Q: Which surface of the target does this 72-residue minibinder cover? The target is a bacterial beta-lactamase-inhibitor-like PepSY-like domain-containing protein.

Target: MKKILITATALFSTLLLCIGSNAQGTAVPSEVLSSFNAHFKNPQMSRWVAIHDSHVATFTMDGQNWRDAYFTNEGDFKGVGHYITFDQLPIGVQEKLNNDYNSYGIIELYQFDCTESGICFFATMRNEKNTLTLKLDDLGYVAYSKKDKIKQIKPTDALAATTKSKNQ

Starting binder: MTEEQKKILDEFIEKAKNADKIYVVDPRPGREFQFWFKKDGKIKNFYISPKDLELYLEIIKYLKKNYKFYVV

Predicted starting complex, target first:
């Protein structure tokens, strides 16, 4: 059986629709570092990624709650994101997912607090055939939807190795 | 296990008995442990604190003993 891995990176690209993207390996500009330290008190374990014409810091201020801070190359703060659970979604978003997307299971939920456009949510969802990426506002309206087919073998391969059944 | 852990495990067991299919979402560092229950084509999530590895492992032990489950 041939596995053809087609990675669904739509969540990352849909997050970048708010700020644009293209990853490049460059040093963090001093303007970005200054802006980061002005916006966040005592950031710890900061890791930086250059994406298109933006920089993203993944960091924590308490050792437990991780944040992603997004900046332009000129140091303009665009917003902050973090991963959330279903119960942390606004009720309108919960209802949208439960009513219109309940044939998918949730892989990841991400809240992005955009300085210009307000709060939005990204949902990465999956079923046996597809990975689905959604961008939703805080009322549950879907601004963006992308479906990518899954071509790899179902996740039952590990189950077959761990069941009580006899060898074949 | 604490009494709170036992209550959560009992809730999991009750939901598992009612499901058509059960999925384990591969753990990701720093995020809640997650399971899906599929019933009548619909999926509902079940979350376990990322700090509660003991409860997660008891749930996995229960699943391995009692169900065919899927990893996603």
């Amino acid at each position: 059986m041939k596995k053809i891995l087609i990675t669904a990176t739509a969540l990352f690209s849909t997050l970048l629709l708010c700020i644009g993207s293209n990853a490049q390996g460059t040093a963090v500009p001093s303007e970005v570092l200054s802006s980061f330290n002005a916006h966040f008190k005592n950031p710890q374990m900061s890791r930086w990624v250059a994406i298109h014409d933006s920089h993203v810091a993944t960091f924590t201020m308490d050792g437990q709650n991780w944040r992603d801070a997004y900046f332009t190359n000129e140091g303009d703060f665009k917003g902050v994101g973090h991963y959330i659970t279903f119960d942390q979604l606004p009720i309108g978003v919960q209802e949208k997912l439960n009513n219109d997307y309940n044939s998918y299971g949730i892989i990841e939920l991400y809240q992005f607090d955009c300085t210009e456009s307000g709060i939005c949510f990204f949902a990465t969802m999956r079923n046996e055939k597809n990975t689905l990426t959604l961008k939703l506002d805080d009322l549950g309206y879907v601004a963006y939807s992308k479906k990518d087919k899954i071509k790899q073998i179902k996740p039952t391969d590990a189950l077959a190795a761990t069941t009580k059944s006899k060898n074949q | 296990m604490t009494e709170e852990q036992k209550k959560i495990l009992d809730e999991f067991i009750e939901k598992a008995k009612n499901a058509d299919k059960i999925y384990v979402v591969d753990p990701r560092p720093g995020r809640e442990f997650q399971f899906w229950f599929k019933k009548d084509g619909k999926i509902k999530n079940f979350y376990i604190s990322p700090k509660d590895l003991e409860l997660y492992l008891e749930i996995i032990k229960y699943l391995k003993k009692n169900y065919k489950f899927y990893v996603v």

A: It covers the target's strand from Gly105 to Glu108, the loop leading into it from Asn102, and neighbouring patches around Tyr83, Thr85, Phe86, Arg126 and Glu128. Every structure and outcome here is computed, so each verdict rests on a prediction rather than an assay.

Q: Beginning with the starting binder as the running best, does glycine in place of its Lys65 give the target a stronger partner?

A: No, a roughly equivalent one is predicted. Neither residue at this second-helix position holds a steady target contact. The pose shifts and the binder's Tyr70 meets the target's Pro155, but the starting binder stays the running best.

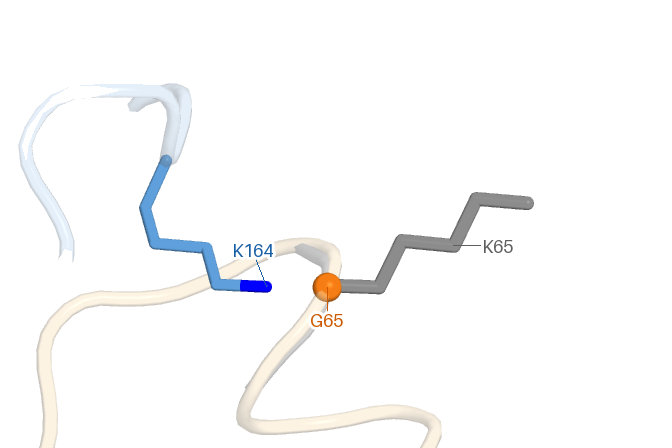
Glycine in place of Lys65 near the target's Lys164, with the old binder laid onto the new pose; close-ups show old side chains gray, new ones orange and target residues blue. Throughout, dashed lines are the polar contacts of just the one model drawn; the description keeps to bonds found in a majority of the models.

Q: Which direction does binding move with isoleucine in place of Tyr23?

A: Downward, in the prediction. Tyr23, on the binder's first strand, hydrogen-bonds to the target's Glu128, and the mutant has no reliable pose. Isoleucine lacks a hydroxyl, so losing that bond is a plausible cause.

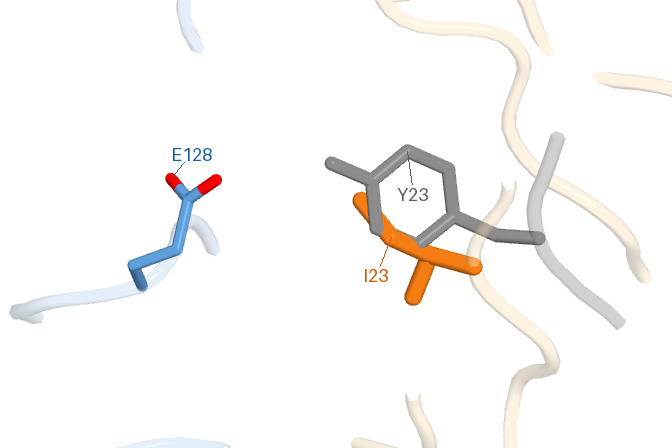
Isoleucine in place of Tyr23, with the target's Glu128.

Q: Were the binder to carry glutamate in place of Arg31, how would it fare?

A: It is predicted to do worse than the running best. From a binder loop, Arg31 rests against the target's Tyr83 and forms a salt bridge with Glu108. The mutant cannot be placed with confidence, perhaps because one negative charge would now face another.

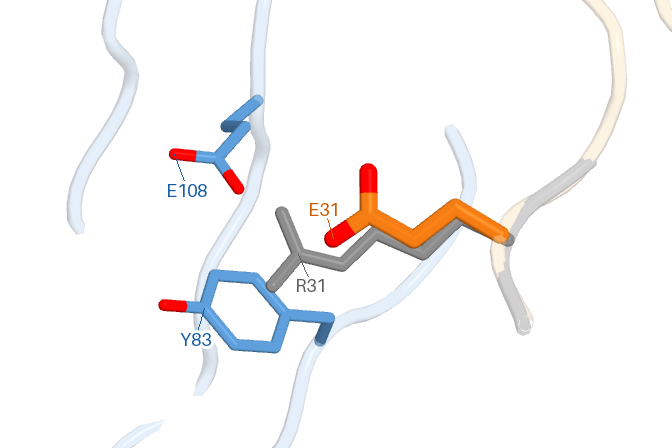
Glutamate in place of Arg31, laid onto the earlier pose, with the target's Tyr83 and Glu108.

Q: True or false: lysine in place of Arg28 would boost affinity.

A: True, predicted affinity goes up, making this mutant the running best. Lysine keeps this loop position's salt bridge with the target's Glu108 but gives up arginine's hydrogen bond to the Ile107 backbone. The binder's Gln34 now bonds to that backbone, so the slimmer lysine may leave room for a better arrangement.

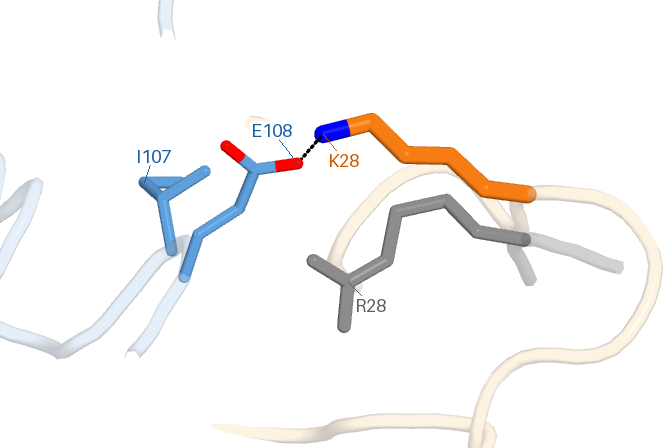
Lysine in place of Arg28, with the target's Ile107 and Glu108.

Q: What would you expect from proline in place of Val71?

A: Expect roughly unchanged binding, so the running best stands. On the binder's last strand, valine grazes the target's Ile153, Thr156 and Leu159, while proline settles against Thr156. Binder residues 68 to 70 also gain contacts along this target tail, apparently to little effect.

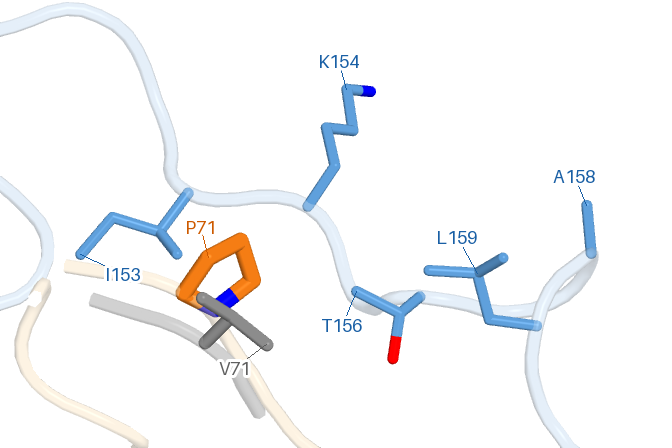
Proline in place of Val71, with the target's Ile153, Lys154, Thr156, Ala158 and Leu159.

Q: Do serine in place of Arg31, arginine in place of Lys42 and leucine in place of Phe69 together make a stronger partner?

A: No, a much weaker one is predicted, with no dependable pose. Beforehand, the binder's Lys42 lies against the target's Asn102, and its Phe69 only brushes Thr156. Serine cannot supply Arg31's salt bridge to the target's Glu108, which makes it a suspect, but the replacements cannot be judged separately.

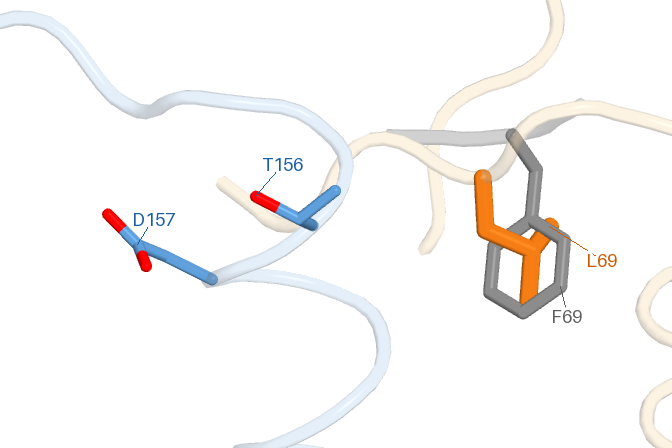
Leucine in place of Phe69, with the target's Thr156 and Asp157.

Q: Which way does binding move with phenylalanine in place of Tyr56?

A: Nowhere much; predicted binding stays flat, and the replacement is not kept. Neither ring has a lasting target contact from the binder's second helix, so the hydroxyl seems dispensable. The pose moves, and the binder's Gln34 gains a hydrogen bond to the target's Ile106 backbone.

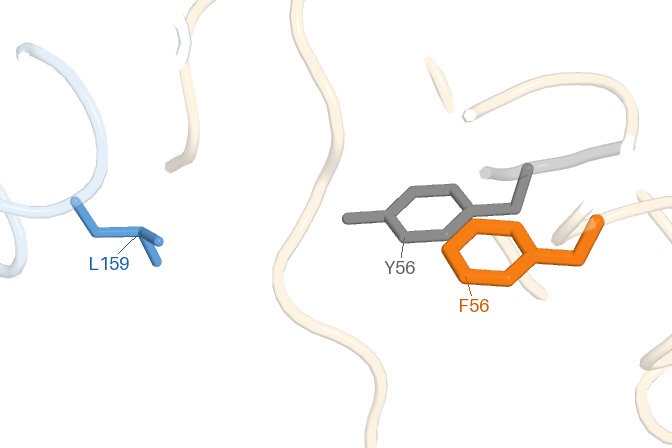
Phenylalanine in place of Tyr56, with the target's Leu159.

Q: How would the binder fare with lysine in place of Asp26, asparagine in place of Gln34 and proline in place of Val71?

A: Better, by prediction, and all three pass into the running best. On the binder's second strand, the shorter amide at 34 moves its hydrogen bond from the target's Ile107 backbone to that of Ile106. Loop position 26 has no steady contact before or after, and Pro71 only skims the target's tail. Proline alone made little difference, which suggests the other replacements matter, though neither is isolated.

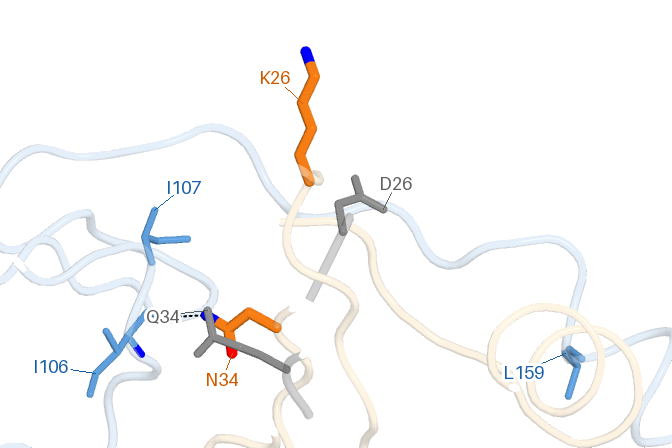
Asparagine in place of Gln34 and lysine in place of Asp26, with the target's Ile106, Ile107 and Leu159.

Q: True or false: isoleucine in place of Arg31 would raise affinity.

A: False; computed affinity goes down. Isoleucine still leans on the target's Tyr83 but cannot form the salt bridge with Glu108, and the binder's Tyr47 gaining contact with the target's Phe86 does not compensate. Packing alone seems insufficient at 31.

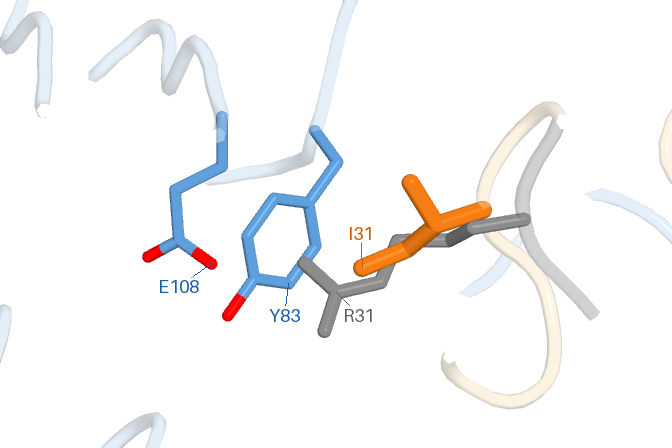
Isoleucine in place of Arg31, with the target's Tyr83 and Glu108.

Q: What would you expect from isoleucine in place of Trp36, methionine in place of Tyr67 and valine in place of Tyr70?

A: Expect much weaker binding; no convincing pose emerges. Trp36, on the binder's second strand, covers the target's Gly105, Ile106, Ile107 and Arg126 and hydrogen-bonds to the Ile106 backbone. The binder's Tyr67 grazes the target's Ala158, while its Tyr70 rests on Ile153 and Pro155. Losing tryptophan's broad ring may cost most, but all three aromatics go at once.

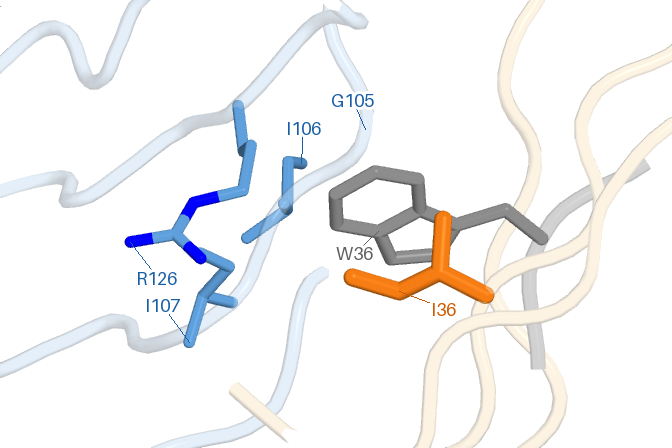
Isoleucine in place of Trp36, with the target's Gly105, Ile106, Ile107 and Arg126.

Q: Does glutamine in place of Glu32 give the target a stronger partner?

A: Yes, a stronger one is predicted, and it becomes the running best. Both residues lie against the target's Thr85 from a binder loop. The binder's Val25 gains contact with the target's Ile107, and its Tyr47 trades Thr85 for Phe86. Shedding a negative charge may help, since the target's Asp87 and Glu108 border this region.

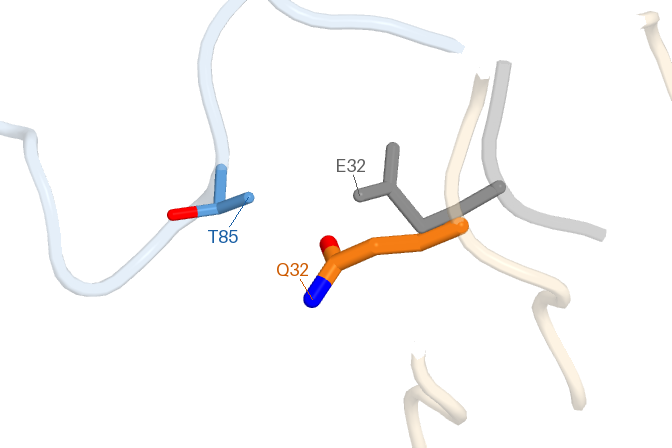
Glutamine in place of Glu32, with the target's Thr85.

Q: Where does binding go with tyrosine in place of Lys28, isoleucine in place of Arg31 and tryptophan in place of Asn45?

A: Sharply downward, according to the prediction. Asn45, on the binder's third strand, touches the target's Ile106 and bonds to its backbone. In a shifted pose, tryptophan spreads over Phe86, Leu97, Asn98, Gly105 and Ile106, bonding to the Tyr104 backbone instead. However, binder positions 28 and 31 both lose their salt bridges to the target's Glu108, which may outweigh the added packing. Tryptophan's own effect remains unknown.

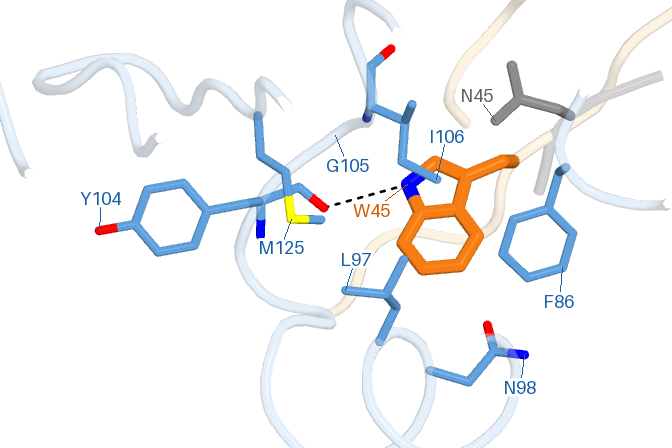
Tryptophan in place of Asn45, with the target's Phe86, Leu97, Asn98, Tyr104, Gly105, Ile106 and Met125.

Q: Were the binder to carry phenylalanine in place of Lys68, how would it fare?

A: Far worse than the running best, in a prediction that yields no trustworthy pose. This binder loop lysine has only a glancing contact with the target's Lys164, so the contacts do not explain the drop.

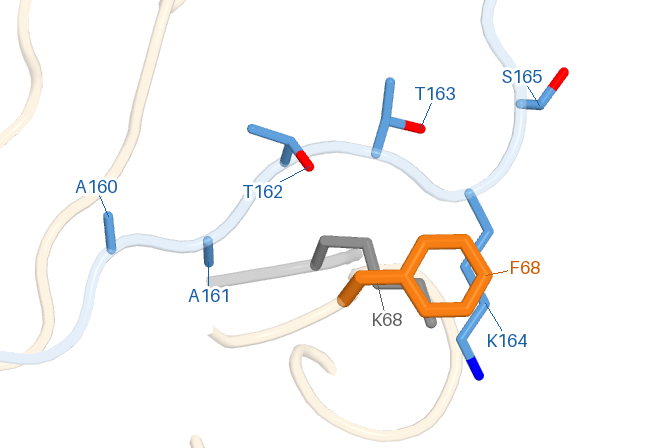
Phenylalanine in place of Lys68, with the target's Ala160 through Ser165.

Q: True or false: phenylalanine in place of Arg31 would boost affinity.

A: False; modelled affinity falls. The ring hardly reaches the target's Tyr83 and the Glu108 salt bridge disappears, although the binder's Gln32 gains a hydrogen bond to the target's Phe86 backbone. Every substitute tried at 31 lacks arginine's positive charge, which may be their shared weakness.

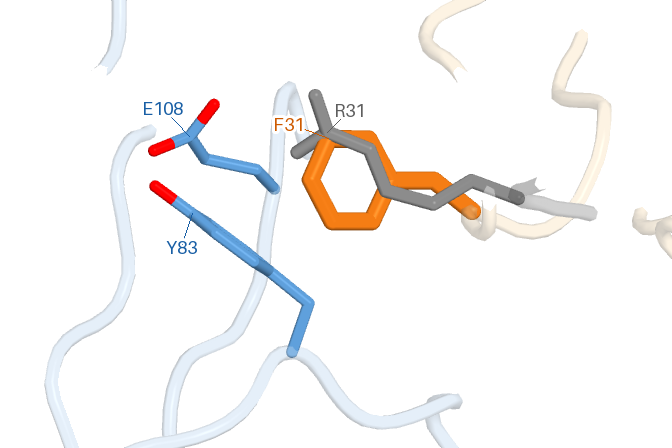
Phenylalanine in place of Arg31, with the target's Tyr83 and Glu108.

Q: What would you expect from proline in place of Ile43?

A: Expect weaker binding. Ile43, on the binder's third strand, makes a backbone-to-backbone hydrogen bond with the target's Asn102. Proline keeps the packing on Ser103, Tyr104 and Gly105 but loses that bond, plausibly because it has no backbone NH. The binder's Tyr47 also slips from the target's Phe86 to Thr85, and new hydrogen bonds from its Arg31 and Asn34 do not make up the loss.

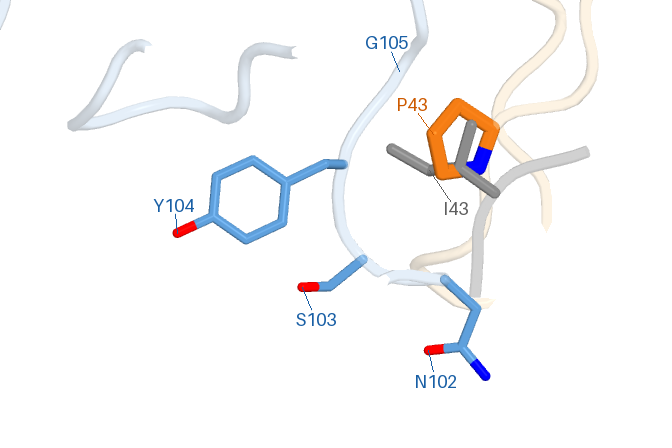
Proline in place of Ile43, with the target's Asn102, Ser103, Tyr104 and Gly105.

Q: Does tryptophan in place of Tyr47 give the target a stronger partner?

A: Yes, a much stronger one is predicted, and it takes over as the running best. From the binder's third strand, tyrosine touches only the target's Phe86, whereas tryptophan spans Thr85, Phe86 and Asp87, so broader coverage probably helps. As the pose shifts, the binder's Arg31 hydrogen-bonds to the target's Tyr83, and its Gln32 to the Phe86 backbone. The binder's Asn34 swaps its bond to the target's Ile106 for packing, and its Lys28 loses the Glu108 salt bridge.

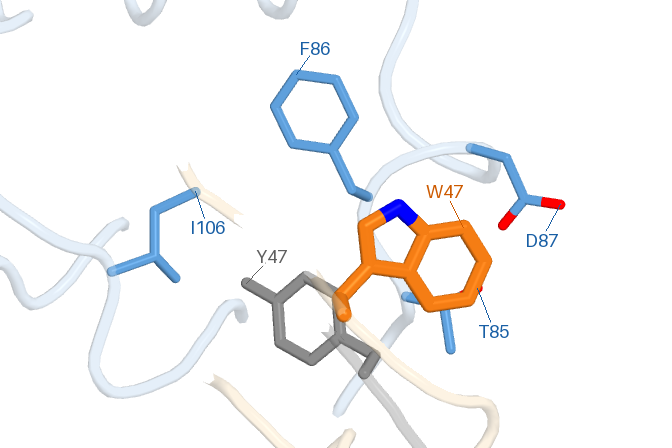
Tryptophan in place of Tyr47, with the target's Thr85, Phe86, Asp87 and Ile106.

Q: Which direction does binding move with isoleucine in place of Val25, methionine in place of Trp36 and proline in place of Val72?

A: Steeply downward, as modelled. Methionine still covers the target's Gly105 to Ile107 but loses Arg126 and the Ile106 backbone bond. The binder's terminal Pro72 also leaves Arg126, while its Ile25 keeps Ile107 and adds Ala158. The pose shifts, and new salt bridges to the target's Glu108 and Glu128 come with lost contacts from the binder's Gln32 and Asn34. Removing Trp36 is again a suspect, though never isolated.

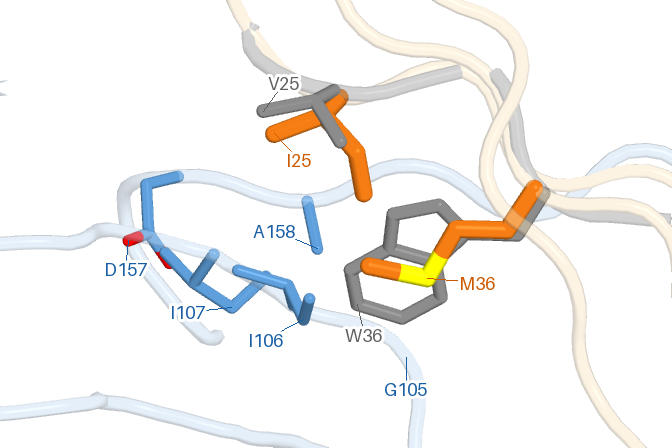
Methionine in place of Trp36 and isoleucine in place of Val25, with the old binder laid onto the new pose and the target's Gly105, Ile106, Ile107, Asp157 and Ala158.

Q: Which design is best overall?

A: The one carrying Lys26, Lys28, Gln32, Asn34, Trp47 and Pro71. It is predicted to bind far better than the starting binder, with a confidently modelled interface.

Final binder: MTEEQKKILDEFIEKAKNADKIYVVKPKPGRQFNFWFKKDGKIKNFWISPKDLELYLEIIKYLKKNYKFYPV

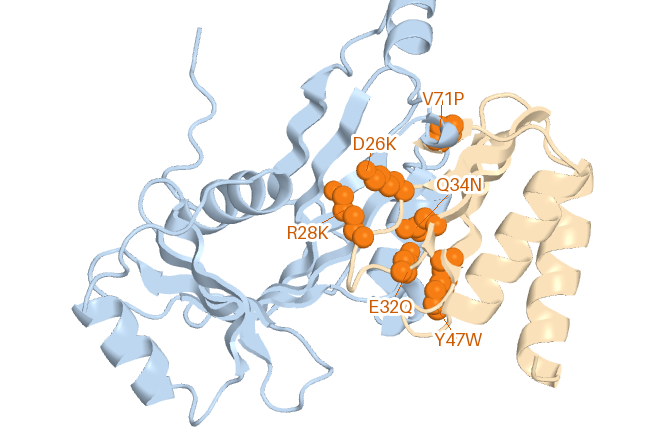
The final complex, with the target pale blue, the binder pale orange and side chains that differ from the start as orange spheres.

Q: What does this target want from a binder?

A: The predictions favor broad aromatic rings: tryptophan at binder position 47 over the target's Thr85 to Asp87, and probably at 36 over Gly105 to Ile107 and Arg126. They favor arginine at 31 for the target's Tyr83 and Glu108, tyrosine at 23 for Glu128, and a residue at 43 whose backbone can bond to Asn102. Lysine is preferred to arginine at binder position 28, and glutamine to glutamate at 32. Asparagines at 34 and 45 bond to the target strand's backbone, though their individual worth is untested.

The predictions argue against acidic or hydrophobic residues at binder position 31, proline at 43 and, for unclear reasons, phenylalanine at 68. Single replacements at 56, 65 and 71 offer little, and extra contacts need not pay when established polar ones are lost.